A binder for this site on SecD, a putative protein export protein from Mycobacterium, had to cover greasy side chains scattered among charged and polar ones, on a surface made mostly of strands and loops. Any polar group it buried would give up water and need a new partner. The structures and binding effects described here all came from computation, and none was measured.

Target sequence: MSATAIARLTSAILLGALSCGCHTTQHPAAPTPSSATTSTTPSVAPAPRIAPLPVRPVEKSQPTSPDKCPAVDPVAPAPPANVLVTCDLARTTRYTLGPETTRLELTRVDAPKPLTSDFYQVILTMDPASATAWAAFTAAHPHAHIAFVRDDLVLEAPMIENQVTSGQIALTTQTAQAAAQLAQLAGRPA

Starting 66-residue minibinder: DKEMYEKAKREVDKFLEKYPNDIEAIFEEAQKYNVLVLFGEMSEEEKAYYLGQKKMYRKLVEKLLQ

Structure prediction before any mutation:
């Protein structure tokens, strides 16, 4: 008896699939376990939803200067299926990016945290589905360079060295100002 | 950290002996130090050594672009 492959689509039917005999009296007297104060607090205003973060493969990168960066139109970003030629935030690297491979659903972007050597770390946290997909993606693409893009600008374009299974992405940049800009753009509300 | 800086500098100097003033080679090597850093997987010494090299290559690229 194989499971119905289609049942998931409109699985309303599973409610009526099993007949009768549902009167088995199982009386789990067992009440509540740790009924610690689960307060149904009126949920605090939900954290603002973060705009999904596009990811594009890096097909080419080259050093550049600001006057050689293409203009970007923040209100009309390039379509996901298009090649995108653009610069990073610092306008020191020009990228040729392939079509979007995915968009990450972020649940949090942390404030920048200082590291050694004048670098700052910005941690992006994904929802569970994105984390699972990202783990599979990074396992399948060792040494690939990928770009995190917002408003047609590259926030950072790291190389995948190892599979990422933590559900987090740690980006680094120099200066507190650049790190704050990166965190602000990565965490842009939807 | 002086020890990690000097160690990082020695590695950068080794690379430059092979590719002096080759902006494309230096840029490509610099890209290896722009990796997805795994959260919590590097010791503080490993981070300092790695970031030291990243900083030095970034400065070299900036200088050669002038």
């Amino acid at each position: 008896m194989s499971a119905t492959a289609i049942a998931r689509l409109t699985s309303a039917i599973l409610l009526g699939a099993l007949s009768c005999g549902c009167h088995t009296t199982q009386h789990p007297a067992a009440p509540t376990p740790s009924s610690a104060t689960t307060s149904t607090t009126p949920s605090v205003a939900p954290a603002p939803r973060i705009a999904p973060l596009p990811v594009r493969p890096v097909e080419k990168s080259q050093p550049t200067s600001p006057d050689k960066c293409p203009a970007v139109d923040p209100v009309a970003p390039a379509p996901p299926a298009n090649v995108l030629v653009t610069c990073d935030l610092a306008r020191t690297t020009r990228y040729t990016l392939g079509p979007e491979t995915t968009r990450l659903e972020l649940t949090r972007v942390d404030a920048p945290k200082p590291l050694t050597s004048d670098f700052y770390q910005v941690i992006l946290t994904m929802d569970p589905a994105s984390a699972t997909a990202w783990a599979a993606f990074t396992a399948a693409h060792p040494h690939a360079h990928i770009a995190f893009v917002r408003d047609d600008l590259v926030l950072e374009a790291p190389m995948i060295e190892n599979q990422v299974t933590s559900g987090q992405i740690a980006l680094t940049t120099q200066t507190a100002q650049a790190a704050a800009q990166l965190a602000q753009l990565a965490g842009r509300p939807a | 950290d002086k020890e990690m800086y000097e160690k990082a500098k020695r590695e950068v100097d080794k690379f430059l002996e092979k590719y002096p003033n080759d902006i494309e080679a230096i840029f490509e090597e610099a890209q290896k130090y722009n990796v997805l850093v795994l959260f919590g997987e590097m010791s503080e010494e490993e981070k300092a050594y790695y970031l030291g090299q990243k900083k030095m290559y970034r400065k070299l690229v900036e200088k050669l672009l002038q």

With positions numbered along each chain, the binder's helix 2 set F27 against target S61, Q62, P63 and T93. In the following loop, N34 and L36 made backbone hydrogen bonds with target M159. Helix 3 brought L51, K54 and K55 to target F119, R58 to Q174 and L65 to P63. Each variant was compared with the template, the best design up to that point.

The first swap, G40E, replaced a binder loop glycine that had no steady target contact. It brought a predicted gain and entered the template. E40 found no steady partner either, while binder K55 traded its salt bridge with target D118 for contact with S117. Replacing a flexible glycine may have steadied the loop.

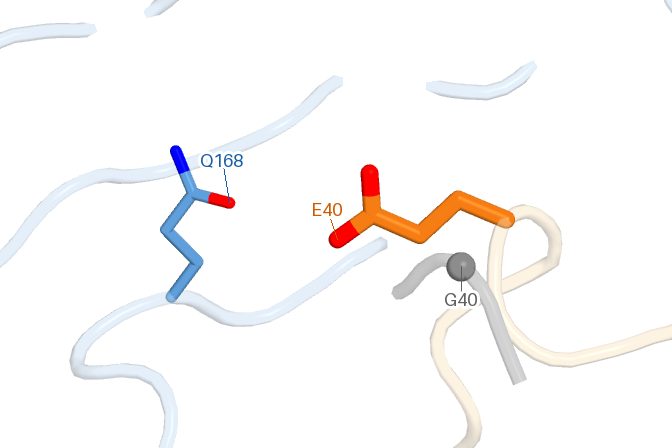
G40E near target Q168, with the old residue in gray, the new side chain in orange and target residues in blue. Only one of the repeated predictions is pictured each time, with dashes for its possible hydrogen bonds; some don't hold up in repeat predictions, and the text doesn't count them.

F27M/L36I changed the aromatic ring on the target's P63 patch and the leucine lying against target P158, I160 and V164. This variant was far less likely to bind, by the model, and could not be placed reliably. Methionine lacks a flat ring and isoleucine branches close to the backbone, so either might have spoiled a close fit.

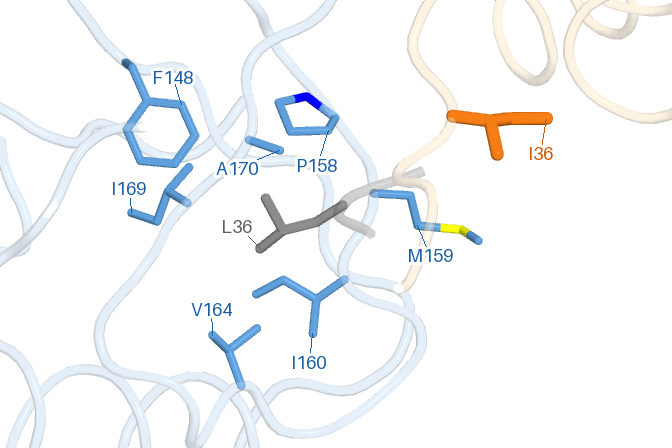
L36I laid onto the template's pose, among target residues including F148, P158, M159, I160 and V164.

In Q31E/F39S/E40D, binder Q31 had grazed target H145, F39 had rested on L115 and T172, and E40 had been free. The result was a predicted loss. The binder shifted, and E31 hydrogen-bonded to H145, but S39 and D40 only brushed target N162 and T165, and binder R58 lost its bond to Q174. The new hydrogen bond may have been poor compensation for the missing ring.

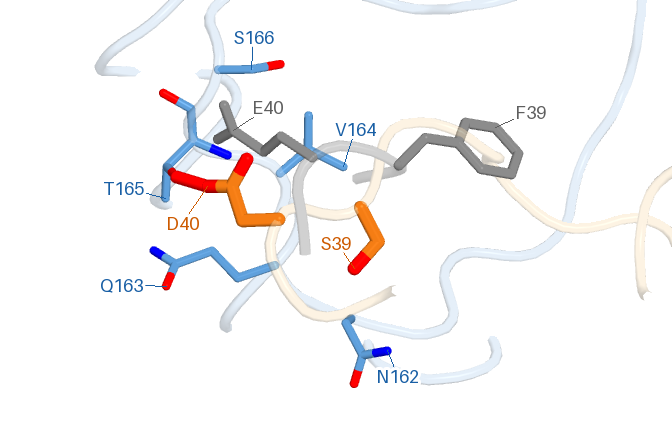
E40D and F39S beside target N162 through S166, with the old binder laid onto the new pose.

F39D/R58F replaced that same ring along with the arginine bonded to target Q174. The model judged it less likely to bind and gave no dependable pose. Aspartate is poorly suited to covering a leucine such as target L115, and phenylalanine cannot replace arginine's hydrogen bond, so both swaps were plausible culprits.

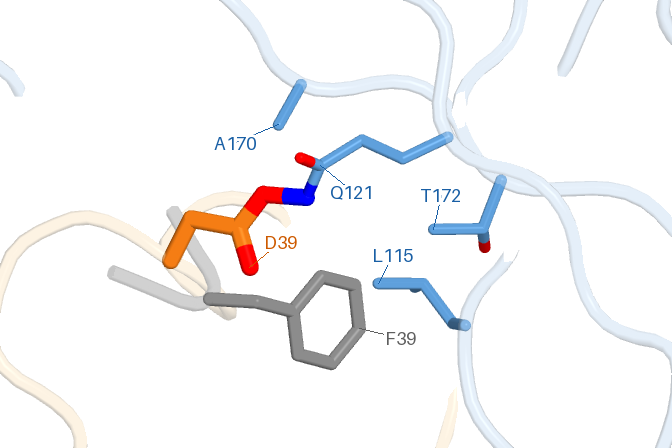
F39D with target L115, Q121, A170 and T172.

N34P/L36A altered the binder residues that paired with the backbone of target M159. N34 also bonded to the backbone of A157, and both touched P158. A predicted loss followed, with the placement left uncertain. Proline has no backbone NH to donate, and alanine reaches much less far than leucine, which could have weakened both the pairing and the packing around it.

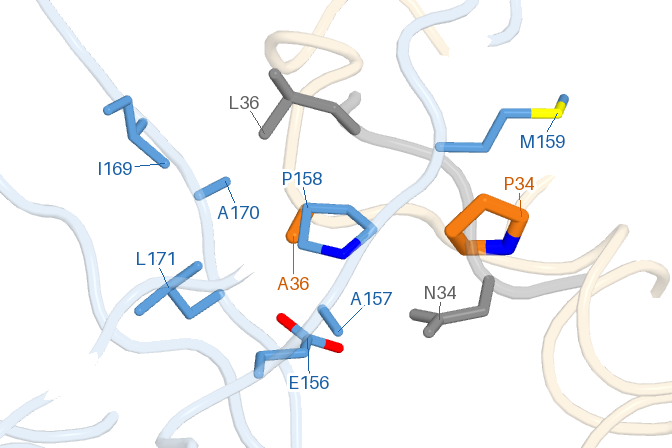
L36A and N34P near target E156 through M159 and I169 through L171.

V37W/L65F enlarged a loop valine that skimmed target A170 and the helix 3 leucine on P63. The predicted loss was large, and no trustworthy pose emerged. One or both rings may have been too bulky, though the pair could not show which.

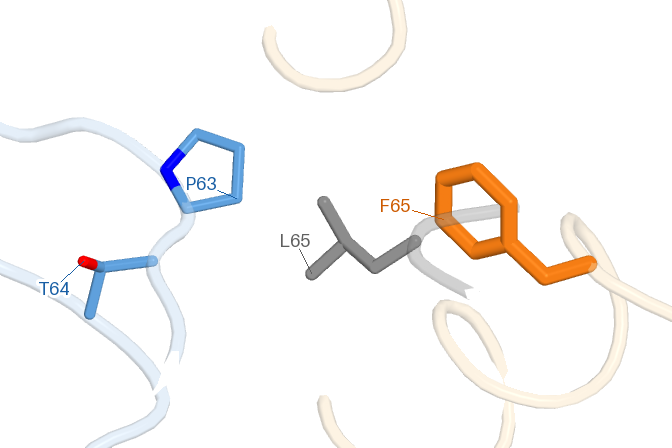
L65F laid onto the template's pose, beside target P63 and T64.

E40T/V61F changed the free loop glutamate and a valine that lightly touched target P63. By the model, binding became less likely. In a shifted pose, F61 lay against target T92 and T40 brushed I123 and Q168. Binder K54 bonded to T172 and R58 formed a salt bridge with D118, while K55 left S117. These additions may have come at the expense of the overall fit.

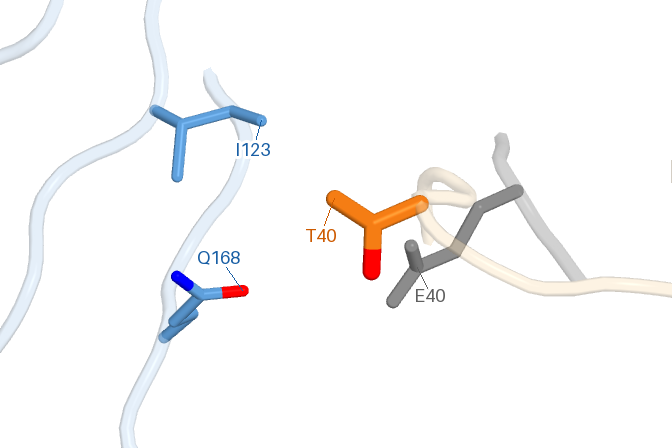
E40T with target I123 and Q168.

N34D/L51E/R58M replaced the asparagine bonded to target A157, the leucine covering L115 and F119, and the arginine at Q174. This was a predicted loss. D34 kept its backbone bond to M159 and E51 bonded to T172, but both new carboxylates sat near target E156, where repulsion was a likely cost. The pose moved, M58 only skimmed T92 and T93, and binder F39 came away from L115 and T172.

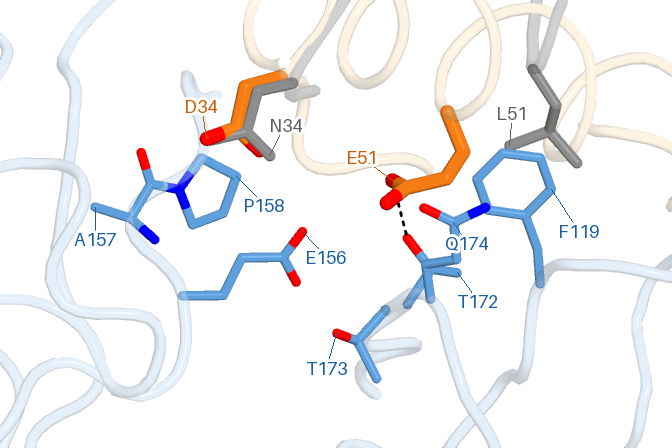
N34D and L51E among target residues including F119, E156, A157 and T172.

E41N/G52S/E62L involved two binder glutamates without steady contacts and a helix 3 glycine that just reached target S117. The variant was more likely to bind, by the model, and became the template. L62 now lay against target T92, while N41 stayed free and S52 remained in light contact with S117. The added packing may have helped, as may removing a glycine from a helix or shedding negative charge.

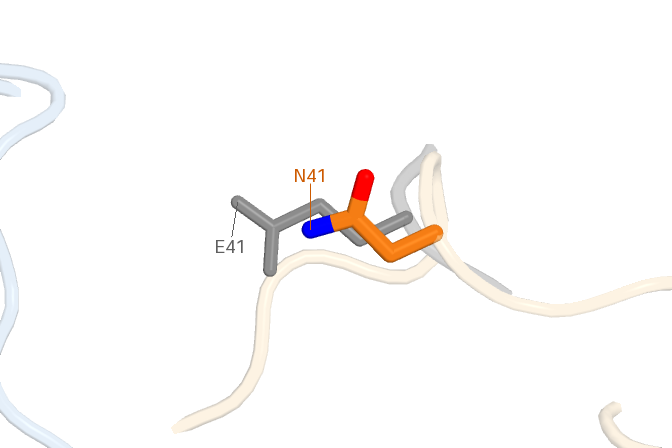
E41N, with no target residue close enough to be drawn.

Y5M/L65M swapped a helix 1 tyrosine with no steady target contact and the leucine against target P63 and T64. It produced a predicted loss. M65 kept the same neighbors, but the binder shifted, gaining a salt bridge from K54 to target E156 and losing K55's contact with S117. The contacts offered no clear cause.

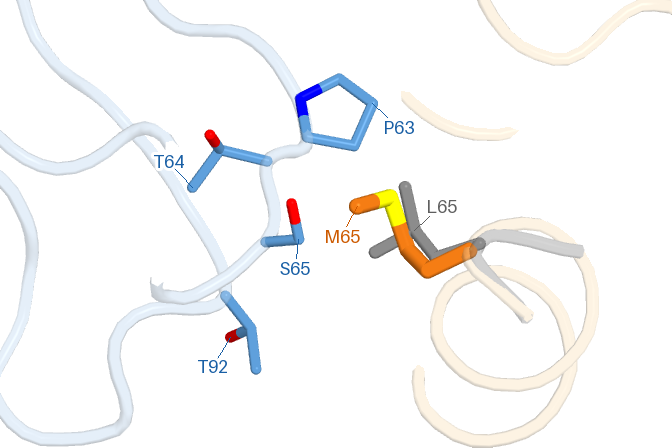
L65M with target P63, T64, S65 and T92.

Y5M was then tried alone, again removing a tyrosine that had no steady hold on the target. It too was less likely to bind, by the model. M5 made no steady contact, yet the pose moved, suggesting that the tyrosine supported the binder's own fold. The previous loss therefore could not be pinned on L65M.

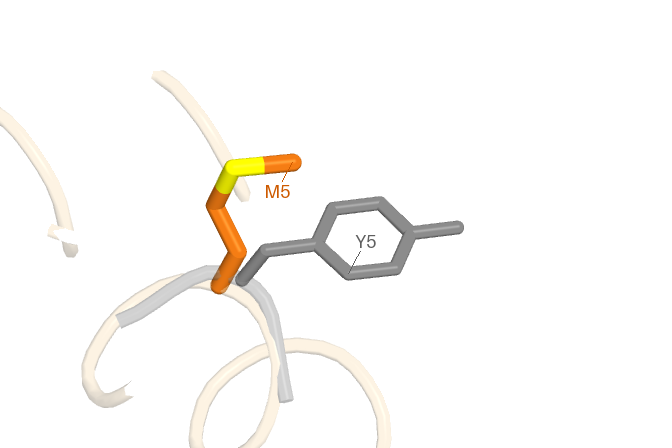
Y5M, with no target residue near enough to appear.

E46K reversed the charge of a helix 3 residue that had no steady partner. The swap gave a predicted loss. K46 formed a salt bridge with target E161, and in the shifted pose binder K54 bonded to E156 and T172 and K55 to D118. Meanwhile, binder L38 left A170 and F39 left L115. Exposed salt bridges compete with water, and these probably did not repay the lost nonpolar packing.

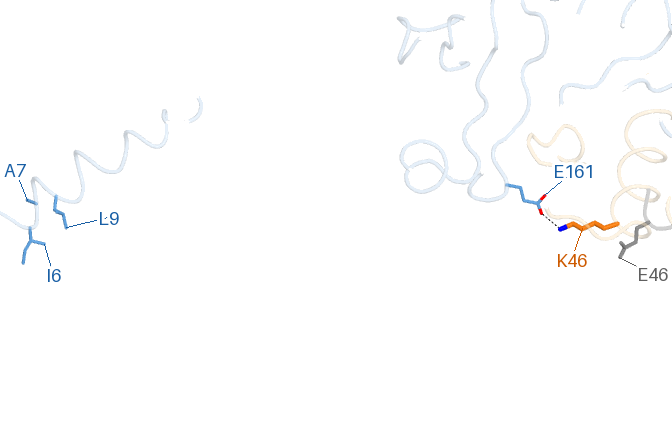
E46K with target E161, I6, A7 and L9.

L62I/L65A changed the binder leucines lying against target T92 and against P63 and T64, respectively. A predicted gain carried both swaps into the template. I62 held on to T92, whereas A65 only brushed P63, T64 and S65. A large side chain thus seemed unnecessary at 65, although the contacts did not explain the improvement.

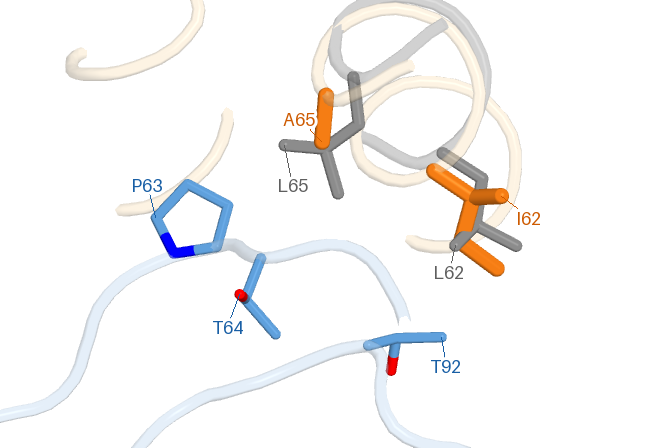
L65A and L62I beside target P63, T64 and T92.

V37M/A48I enlarged a loop valine that grazed target Q121 and A170 and a helix 3 alanine that grazed T116. The model found this variant more likely to bind, and both swaps were kept. I48 settled against T116, while M37 only skimmed A170. Binder L36 also gained contact with target F148, and L38 with Q168. Filling the space beside T116 was a plausible benefit, but neither swap was tested alone.

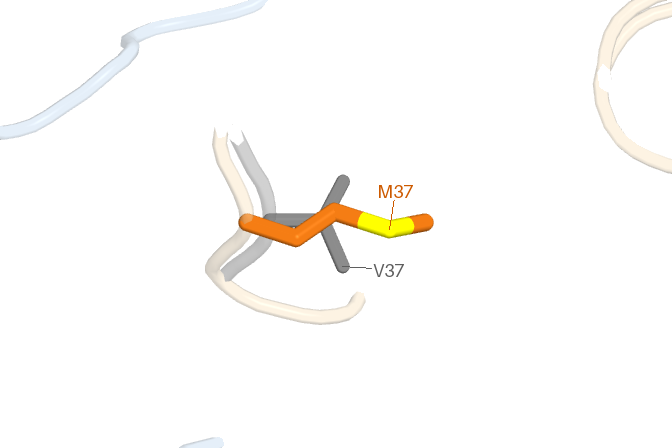
V37M, with no target residue close enough to be shown.

I23Y/K47E replaced a helix 2 isoleucine resting on target P63 and a helix 3 lysine at the fringe of T116. The outcome was a predicted loss. E47 lay against L115 and T116 and hydrogen-bonded to both the side chain and backbone of T116. However, the pose shifted, Y23 had no steady contact, and binder L38 lost its backbone bond to target Q121. Those losses may have outweighed the new bonds.

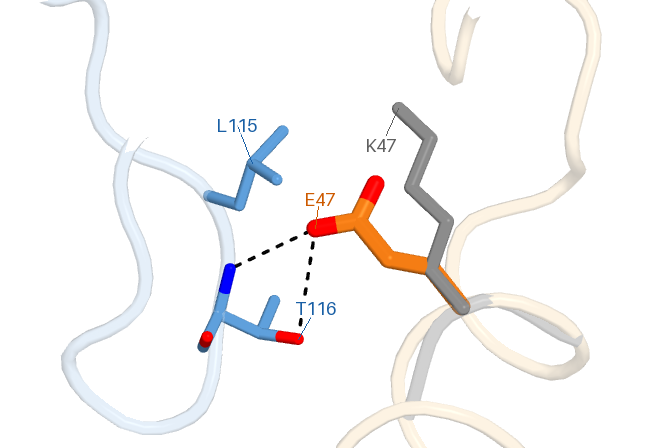
K47E with target L115 and T116, the old binder laid onto the new pose.

The best design overall was the V37M/A48I variant, which carried V37M/G40E/E41N/A48I/G52S/L62I/L65A relative to the start. It showed a large predicted gain over the starting design and a confidently modelled interface.

Final sequence: DKEMYEKAKREVDKFLEKYPNDIEAIFEEAQKYNVLMLFENMSEEEKIYYLSQKKMYRKLVIKLAQ

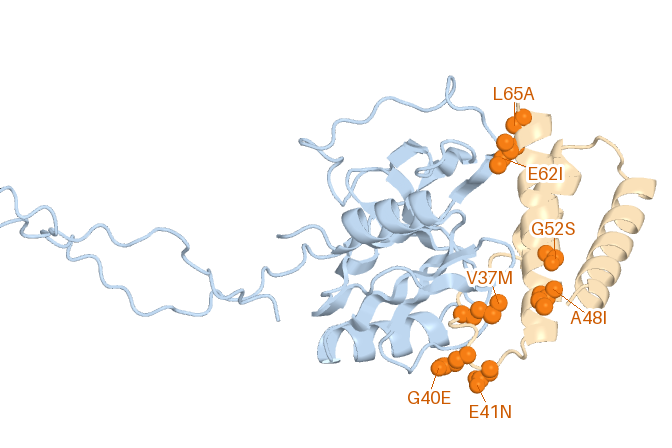
The final complex, with the target in pale blue, the binder in pale orange and side chains that differ from the start as orange spheres.

The predictions favored a binder loop that met the target backbone through N34 and L36 at M159 and also bonded to Q121 through L38. Leucine at 36 suited target F148, P158 and V164, and phenylalanine at 39 suited L115. Around target P63 and T92, the favored binder residues were an aromatic F27 and aliphatic I23, V61 and I62, with alanine sufficient at 65. Helix 3 supplied nonpolar I48 and L51 for the L115, T116 and F119 patch, long lysines at 54 and 55 against F119, and hydrogen bonds from S52 to S117 and R58 to Q174. Off the interface, binder Y5 and E40 were worth keeping.

The predictions disfavored variants with acidic residues near target E156, small polar residues at binder position 39, proline at 34, or large rings at 37, 61 and 65, although each of these came with other swaps. Extra salt bridges and hydrogen bonds brought no predicted gain in the variants where the binder also shifted away from its existing contacts.